# Designing a minibinder against a FabA/FabZ dehydratase

The target is beta-hydroxyacyl-(acyl-carrier-protein) dehydratase FabA/FabZ from Flavobacteriia.

Target sequence: MLISKENITSIIPQRAPFVMIDSLLDANETGFNTEFKITADNLFLDNGILSESSLIENIAQTCAAGFGYLNSLIEGGEPKLGFIGAVTQVQVIESAKLNDVIETAVQILSTFDTIHLVEGTAKSNGTVLLSCQMKIVLA

Starting binder sequence: DEEREELQEEFEEALDDRDVKALAKASKKMSKYLKRYNDEYFTLFARILANVFAFGETVDEQIDNAKESLEEFFAELESQ

Folding the sequences together gives this model.
């Protein structure tokens, strides 16, 4: 574990109630891993189920945390500002539910200057829930 | 058409009120509708939401950053 739930806001700009990751488990030049438990106070639950867009949000915040952590090693601590230029190849397999623990992996596929193409996969209990690709543009 | 108008109105009202819980709920309903309607519009909407929620610093800033993009998105959707 690199960054705990108590410290996650040190490397991402999101704040309660919009935080959709708990902890950063791993981050390096090839990818990132996060963990997130869905609790009853989650804003995006409806009748115990998260929408598919909420998993895309989880993947996006995983990117923010991973790049923010790597930047903190070089620059001494501020999160990089960035944006998502594209979301593509969205494959929805199953919905996330209350009490699920979402394990998200982001793989960096290529990098050109400040633009990173990544592939994100959100899983629960070994089952893929959603995968997509994103272009992440860093400042 | 009638379902889209109701969902869009709910979403825009939540934005105008800066009601975070209402916005999250309206976002989920609109995303579900768009998924049934057209995967391309679902993906565009999801990208806009992810940019709003993933990279903003405050609730007010996140909502303000979204308004222009969402206005353009809904204008395009209405033209369909």
């Amino acid at each position: 574990m690199l960054i705990s739930k108590e410290n996650i806001t040190s490397i991402i700009p999101q704040r309660a109630p919009f935080v959709m990751i708990d902890s950063l488990l791993d981050a390096n030049e090839t990818g990132f891993n996060t963990e997130f438990k869905i609790t009853a106070d989650n804003l995006f639950l409806d009748n115990g189920i998260l929408s598919e867009s909420s998993l895309i949000e989880n993947i996006a915040q995983t990117c923010a945390a991973g790049f923010g952590y790597l930047n903190s090693l070089i620059e001494g601590g501020e999160p990089k500002l960035g944006f998502i230029g594209a979301v593509t190849q969205v494959q929805v397999i199953e919905s996330a539910k209350l009490n699920d623990v979402i394990e998200t992996a982001v793989q960096i596929l290529s990098t050109f200057d400040t633009i990173h193409l990544v592939e994100g996969t959100a899983k629960s209990n070994g089952t893929v829930l959603l995968s997509c690709q994103m272009k992440i543009v860093l400042a | 058409d009638e379902e889209r108008e109701e969902l869009q109105e709910e979403f825009e009202e939540a934005l105008d009120d800066r009601d975070v819980k209402a916005l999250a709920k309206a976002s989920k309903k609109m995303s579900k509708y768009l998924k049934r309607y057209n995967d391309e519009y679902f993906t565009l909407f999801a990208r806009i939401l992810a940019n709003v929620f993933a990279f903003g610093e405050t609730v007010d800033e996140q909502i303000d950053n979204a308004k222009e993009s969402l206005e353009e998105f809904f204008a395009e959707l209405e033209s369909q």

All structures and binding outcomes here are computed predictions, and none comes from an assay.

## E72P

The binder mutation E72P leaves predicted binding about the same. Position 72 lies in helix 4, and neither glutamate nor proline makes lasting contact with the target there. Proline usually strains a helix, but no cost shows in the ranking. The starting sequence remains the working design.

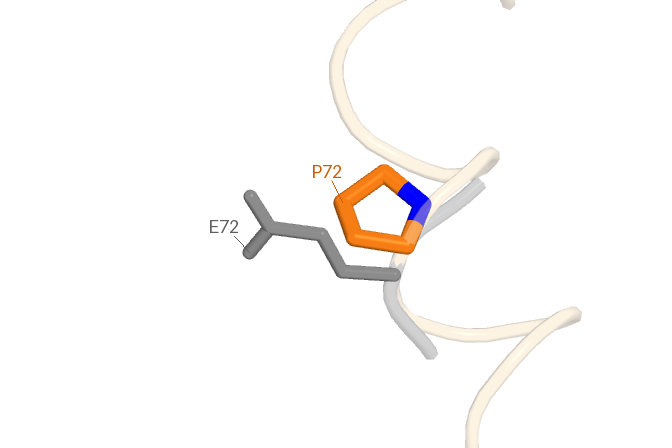
Close-up of E72P, with no target residue near enough to draw; close-ups show old side chains in gray, new ones in orange and target residues in blue. Throughout, dashed lines are the polar contacts of just the one model drawn; the description keeps to bonds found in a majority of the models.

## F55L and Q62A

With F55L and Q62A, the design ranks about level with the start. The binder's loop residue F55 rests against target G82, F83 and I84, while Q62 in helix 4 meets target F18. Neither replacement keeps those contacts, which suggests that they are dispensable. The pair is not carried forward.

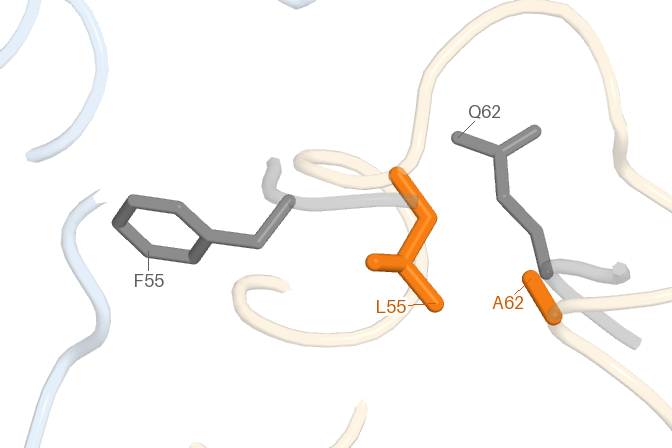
F55L and Q62A, with the old binder overlaid on the new pose and no target residue in drawing range.

## K28F and F55K

The design with K28F and F55K is predicted to bind more tightly. In helix 2, K28 hydrogen-bonds to the backbone of target D46 and I49. Phenylalanine gives up those bonds but still lies against target D46 and S51, while K55 loses the loop's contact with target G82, F83 and I84. A broad ring may cover the surface around target S51 better than a flexible, charged chain, though this design cannot separate the mutations. It becomes the working design.

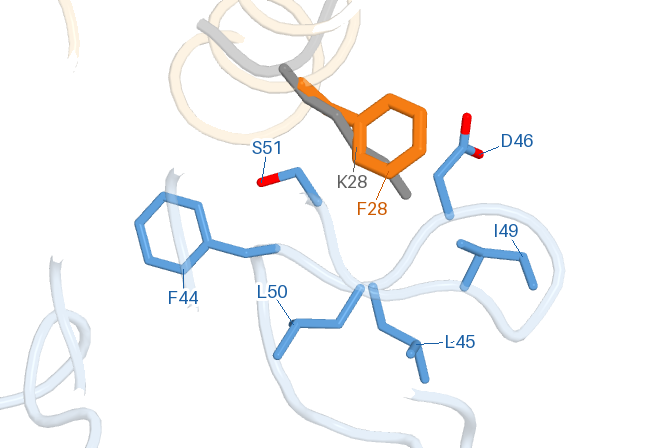
K28F beside target F44, D46, I49 and S51.

## K32R and A50L

The predicted effect of K32R with A50L is negative. Position 32 in helix 2 only grazes target E52 with either side chain. In helix 3, leucine turns the marginal contacts of A50 into packing against target E57 and I84, but binder F42 loses target E52 and S53, and binder T43 loses target V90. The added bulk may unseat the helix. Both mutations are dropped.

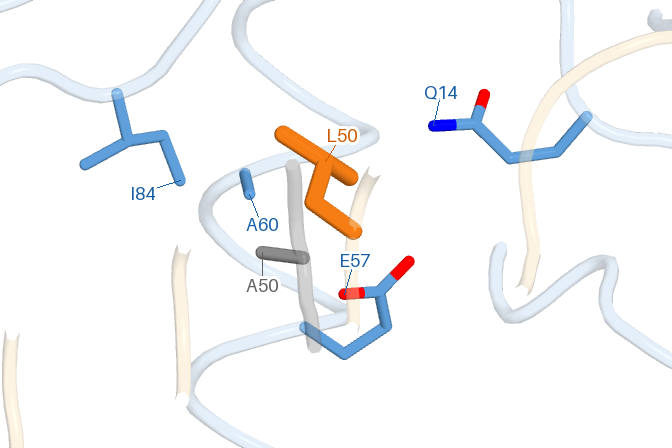
A50L among target Q14, E57, A60 and I84.

## N51A

N51A ranks worse than the working design. N51, in helix 3, sits against target I84 and hydrogen-bonds to its backbone. Alanine's methyl group cannot make that bond, and the variant has no reliably predicted placement on the target. The asparagine, a likely anchor, stays.

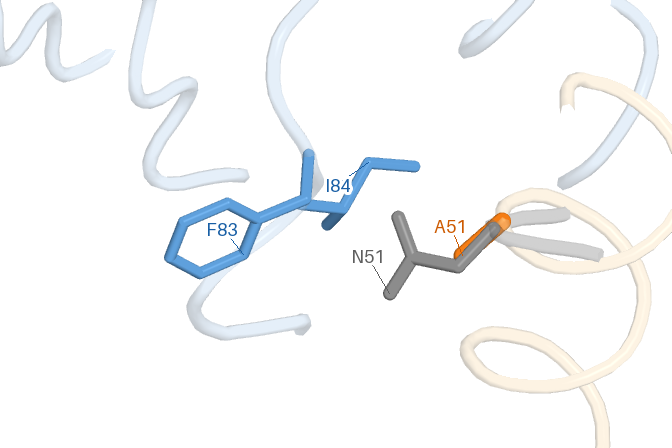
N51A near target F83 and I84, with the variant overlaid on the earlier design's pose.

## L44A and N51D

Combining L44A with N51D gives a design predicted to bind more weakly. Binder L44, in helix 3, has no persistent target contact to lose, whereas aspartate at 51 replaces the amide that bonds to target I84 with a charged group. The complex cannot be modelled with confidence, so the structure does not show which change matters. Neither is kept.

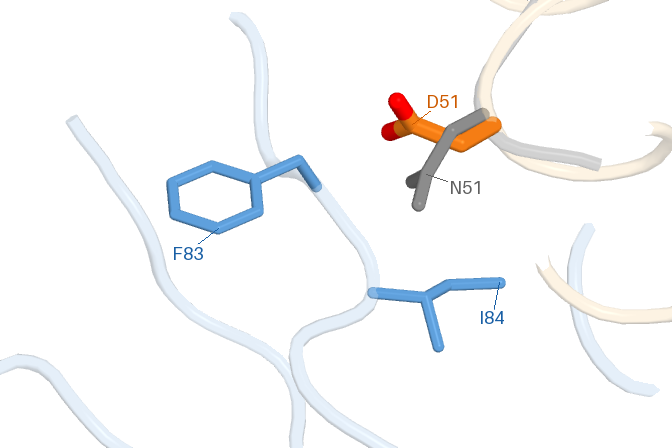
N51D next to target F83 and I84.

## R47V and F53M

R47V and F53M, both in helix 3, have a positive predicted effect. Valine gives up arginine's backbone hydrogen bond to target G85 but retains contact with target I84, A86 and V87. A compact nonpolar side chain plausibly suits this hydrophobic stretch of strand. Methionine at 53 keeps the phenylalanine's contacts with target F18 and E57, though not F44. The gain cannot be assigned to either mutation alone, and both enter the working design.

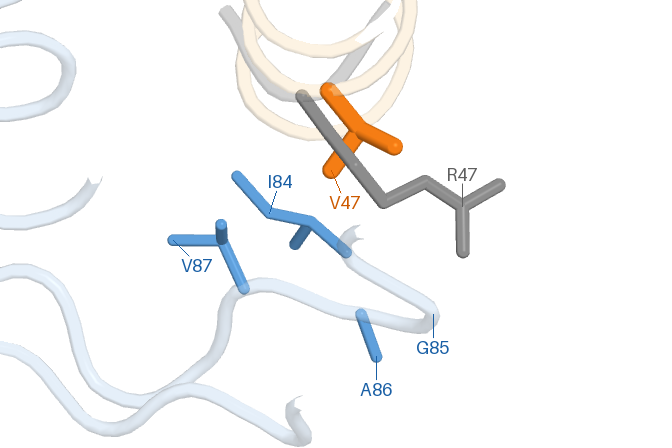
R47V against target I84, G85, A86 and V87.

## F28Y

F28Y probably ranks worse, although the result is uncertain. Tyrosine keeps the ring's contacts with target D46, L50 and S51, reaches target F44 and adds a hydrogen bond to the backbone of target I49. Meanwhile, binder V20 loses target L43. The new bond may not repay the cost of stripping water from the hydroxyl. F28 is retained.

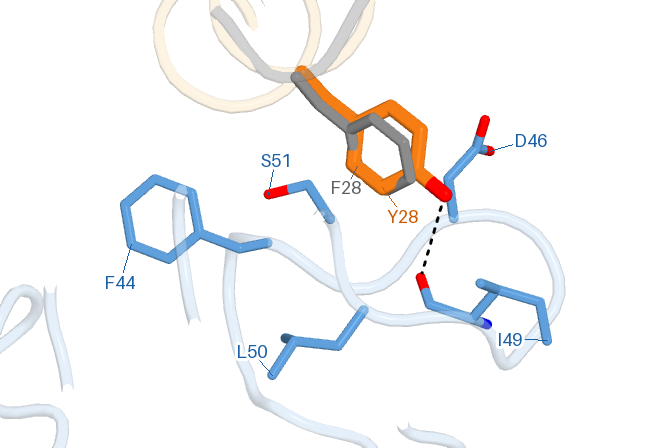
F28Y with target F44, D46, I49, L50 and S51.

## V47R and N51G

With V47R and N51G, the design is predicted to bind far more weakly. Arginine replaces the valine lying on target I84, A86 and V87, and glycine removes the side chain that bonds to target I84. No dependable arrangement of the complex emerges. Arginine was compatible with a defined interface earlier, so suspicion falls mainly on glycine, which also tends to destabilize helices. The working design is unchanged.

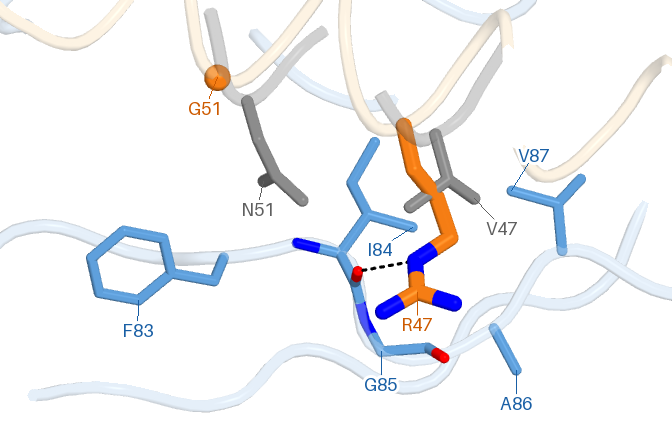
V47R and N51G along target residues F83 to V87.

## A24V

A24V ranks better. In helix 2, both alanine and valine contact target L43 and F44, but valine offers these hydrophobic loop residues more nonpolar surface. Binder M53 also gains contact with target F44, so the patch appears to be filled more snugly. V24 joins the working design.

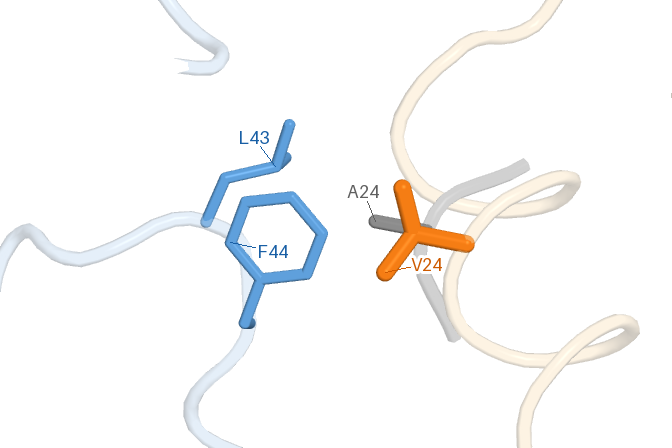
A24V facing target L43 and F44.

## K25R and A54L

The predicted effect of K25R with A54L is strongly negative. K25 in helix 2 forms a salt bridge with target D46, which arginine fails to maintain despite its equal charge. In helix 3, A54 only skims target P13 and Q14, while leucine presses against target P13 and F83. Binder V20, F42 and T43 lose their contacts with target L43, V90 and V87, respectively. Crowding, the missing salt bridge or both could be responsible, and the pair is discarded.

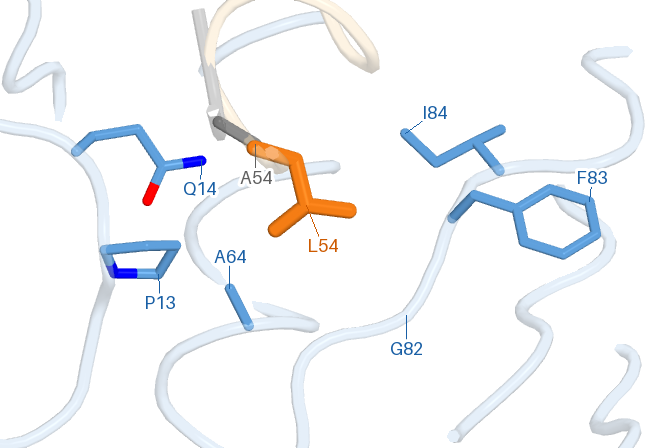
A54L among target P13, Q14, F83 and I84.

## A50L and S69A

A50L paired with S69A ranks worse. Position 69 in helix 4 has no sustained target contact before or after. Leucine at 50 reaches target I56, E57 and I84, but binder A46 loses target I56. The larger side chain again seems to gain contacts at a neighbor's expense. Neither mutation is adopted.

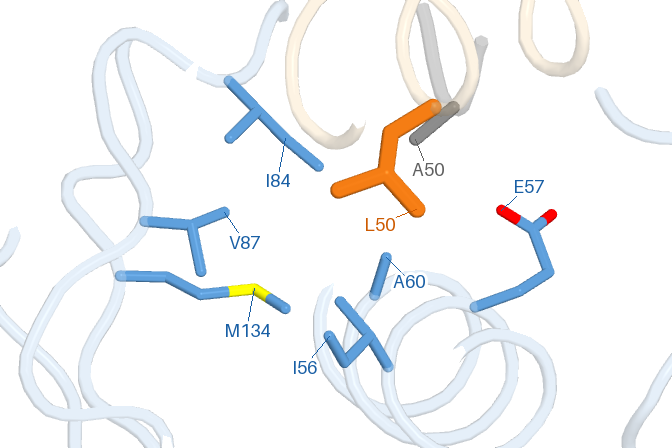
A50L near target I56, E57, A60 and I84.

## F28K and V47I

Together, F28K and V47I are predicted to bind much more weakly than the working design. Lysine keeps the ring's contact with target F44, trades target S51 for D46 and hydrogen-bonds to the backbone of target L45. Isoleucine meets target I84, A86 and V87, just as valine does. Binder V20, F42 and A46 all lose contacts, suggesting a poorer fit across helices 2 and 3. The pair is set aside.

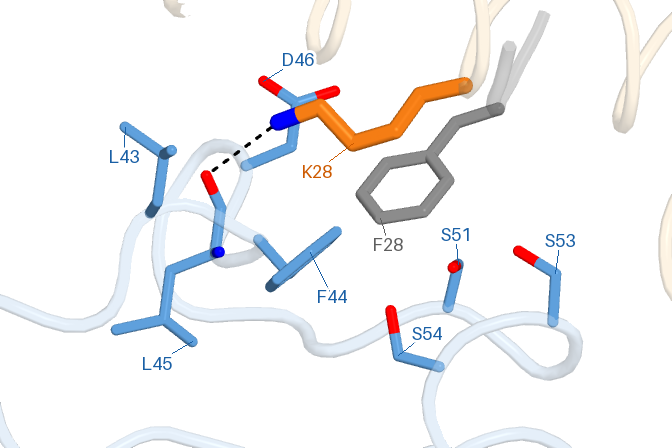
F28K beside target F44, L45, D46 and S51.

## V47I

On its own, V47I ranks worse. Isoleucine still contacts target I84, A86 and V87, but binder N51 no longer nestles against target I84. One extra carbon may be enough to disturb the fit, so valine stays. The drop is smaller than with F28K included, which supports a contribution from the ring at 28.

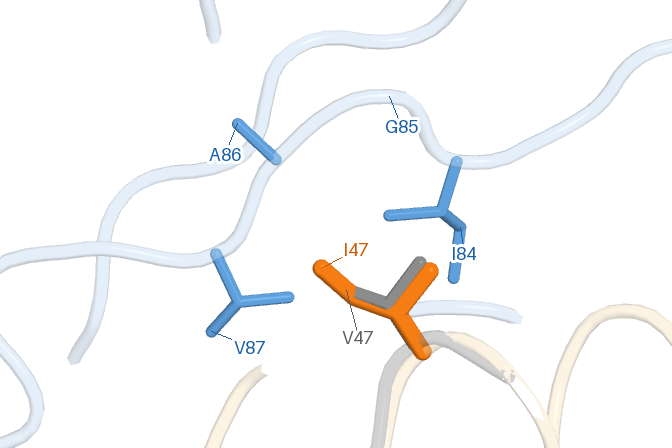
V47I against target I84, G85, A86 and V87.

## N51D

N51D alone has a negative predicted effect. Aspartate loses the backbone hydrogen bond to target I84 and only brushes target F83, while binder V47 loses target A86. The two side chains are nearly the same shape, but aspartate is charged and lacks the amide hydrogen-bond donor. This points to asparagine's chemistry mattering beyond its size, and N51 remains.

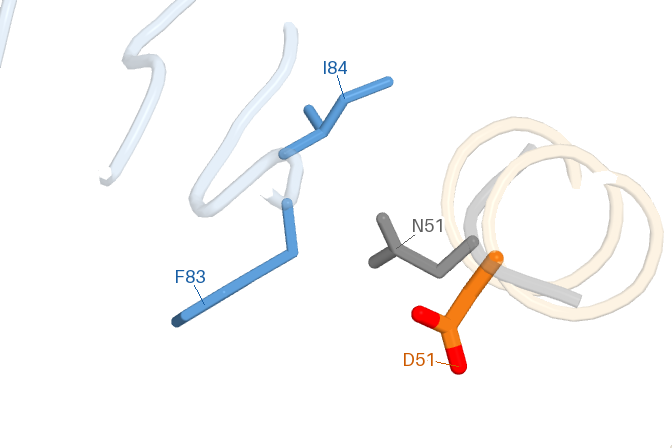
N51D beside target F83 and I84.

## V47I and A50L

The design carrying V47I and A50L ranks far worse. Leucine reaches target I56, E57 and I84, while position 47 loses target I84. Binder T43 and A46 lose target V87 and I56, and a new hydrogen bond from binder S31 to target S53 does not compensate. The penalty exceeds that of V47I alone, consistent with too much bulk on this face of helix 3. Neither change is kept.

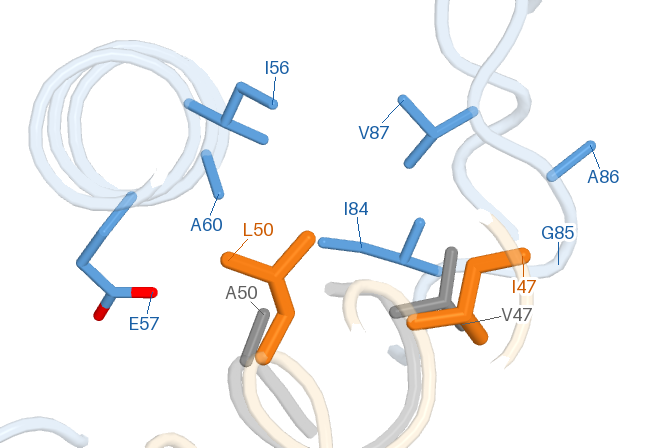
V47I and A50L with target I56, E57, I84, A86 and V87.

## I48Q and N51D

With I48Q and N51D, the binder is predicted to bind far more weakly. Position 48 in helix 3, previously without a stable target contact, now hydrogen-bonds to the backbone of target I84 in place of N51. The binder shifts, and D51 bonds to target Q14 while lying close to target E57, where the negative charges may repel. Binder F42 and A46 both leave target I56. Moving the backbone bond to another residue does not appear to rescue the fit, and the pair is dropped.

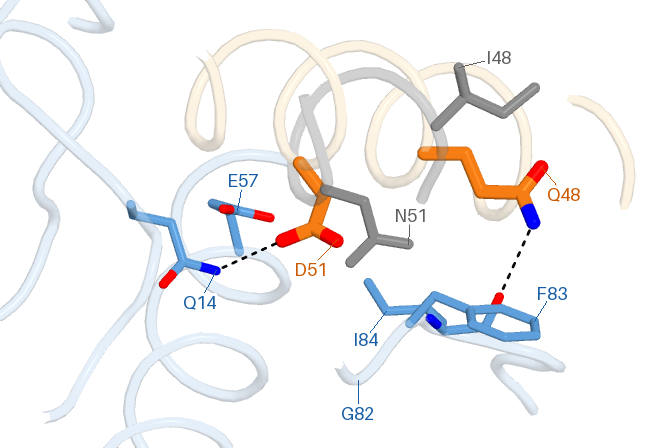
N51D and I48Q near target Q14, E57, F83 and I84, with the old binder overlaid on the new pose.

## S31A and N51D

S31A with N51D has a large negative predicted effect. Position 31 in helix 2 makes only glancing contact with target S53 as either serine or alanine. D51 loses its hold on target F83 and I84, and binder V47 again loses target A86. The drop is greater than with N51D alone, a difference the contacts do not explain. The working design stands.

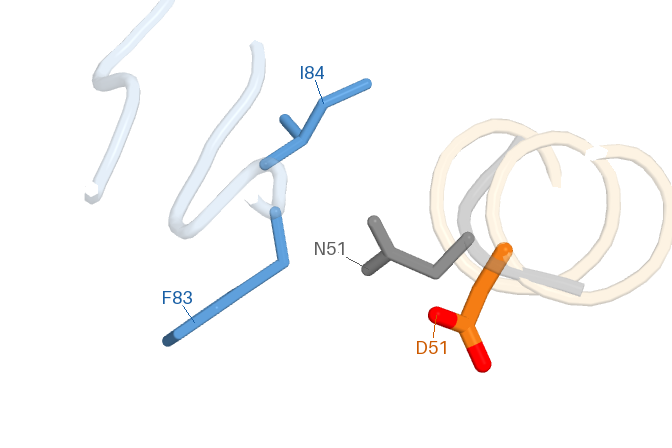
N51D by target F83 and I84.

## The final design

The best design carries A24V, K28F, R47V, F53M and F55K. It ranks far better than the start, and its interface is predicted with confidence.

Final binder sequence: DEEREELQEEFEEALDDRDVKALVKASFKMSKYLKRYNDEYFTLFAVILANVMAKGETVDEQIDNAKESLEEFFAELESQ

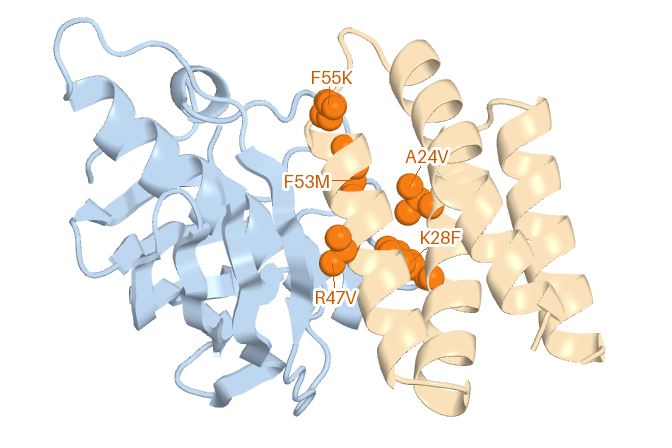
The whole final complex, with the target in pale blue, the binder in pale orange and side chains that differ from the start as orange spheres.

## What this target wants from a binder

The predictions favor a closely fitted, largely nonpolar surface with a polar anchor. On helix 2, binder V20, V24 and F28 cover the target's F18, L43, F44 and S51. Valine is preferred to alanine at 24, and phenylalanine appears preferable to lysine, and probably tyrosine, at 28. Binder K25 adds a salt bridge to target D46, though its value is not tested alone.

On helix 3, binder F42, T43 and A46 meet target I56, V87 and V90, and M53 reaches target F18, F44 and E57. Position 47 favors compact valine over isoleucine against target I84, A86 and V87. The clearest preference is for asparagine at 51, bonded to the backbone of target I84: every design that replaces it ranks worse.

The predictions discourage negative charge at binder position 51 and extra bulk at 50 and 54, although leucine at those two sites is only tested alongside other mutations. A new contact is a poor guide by itself, since it often comes with the loss of others nearby.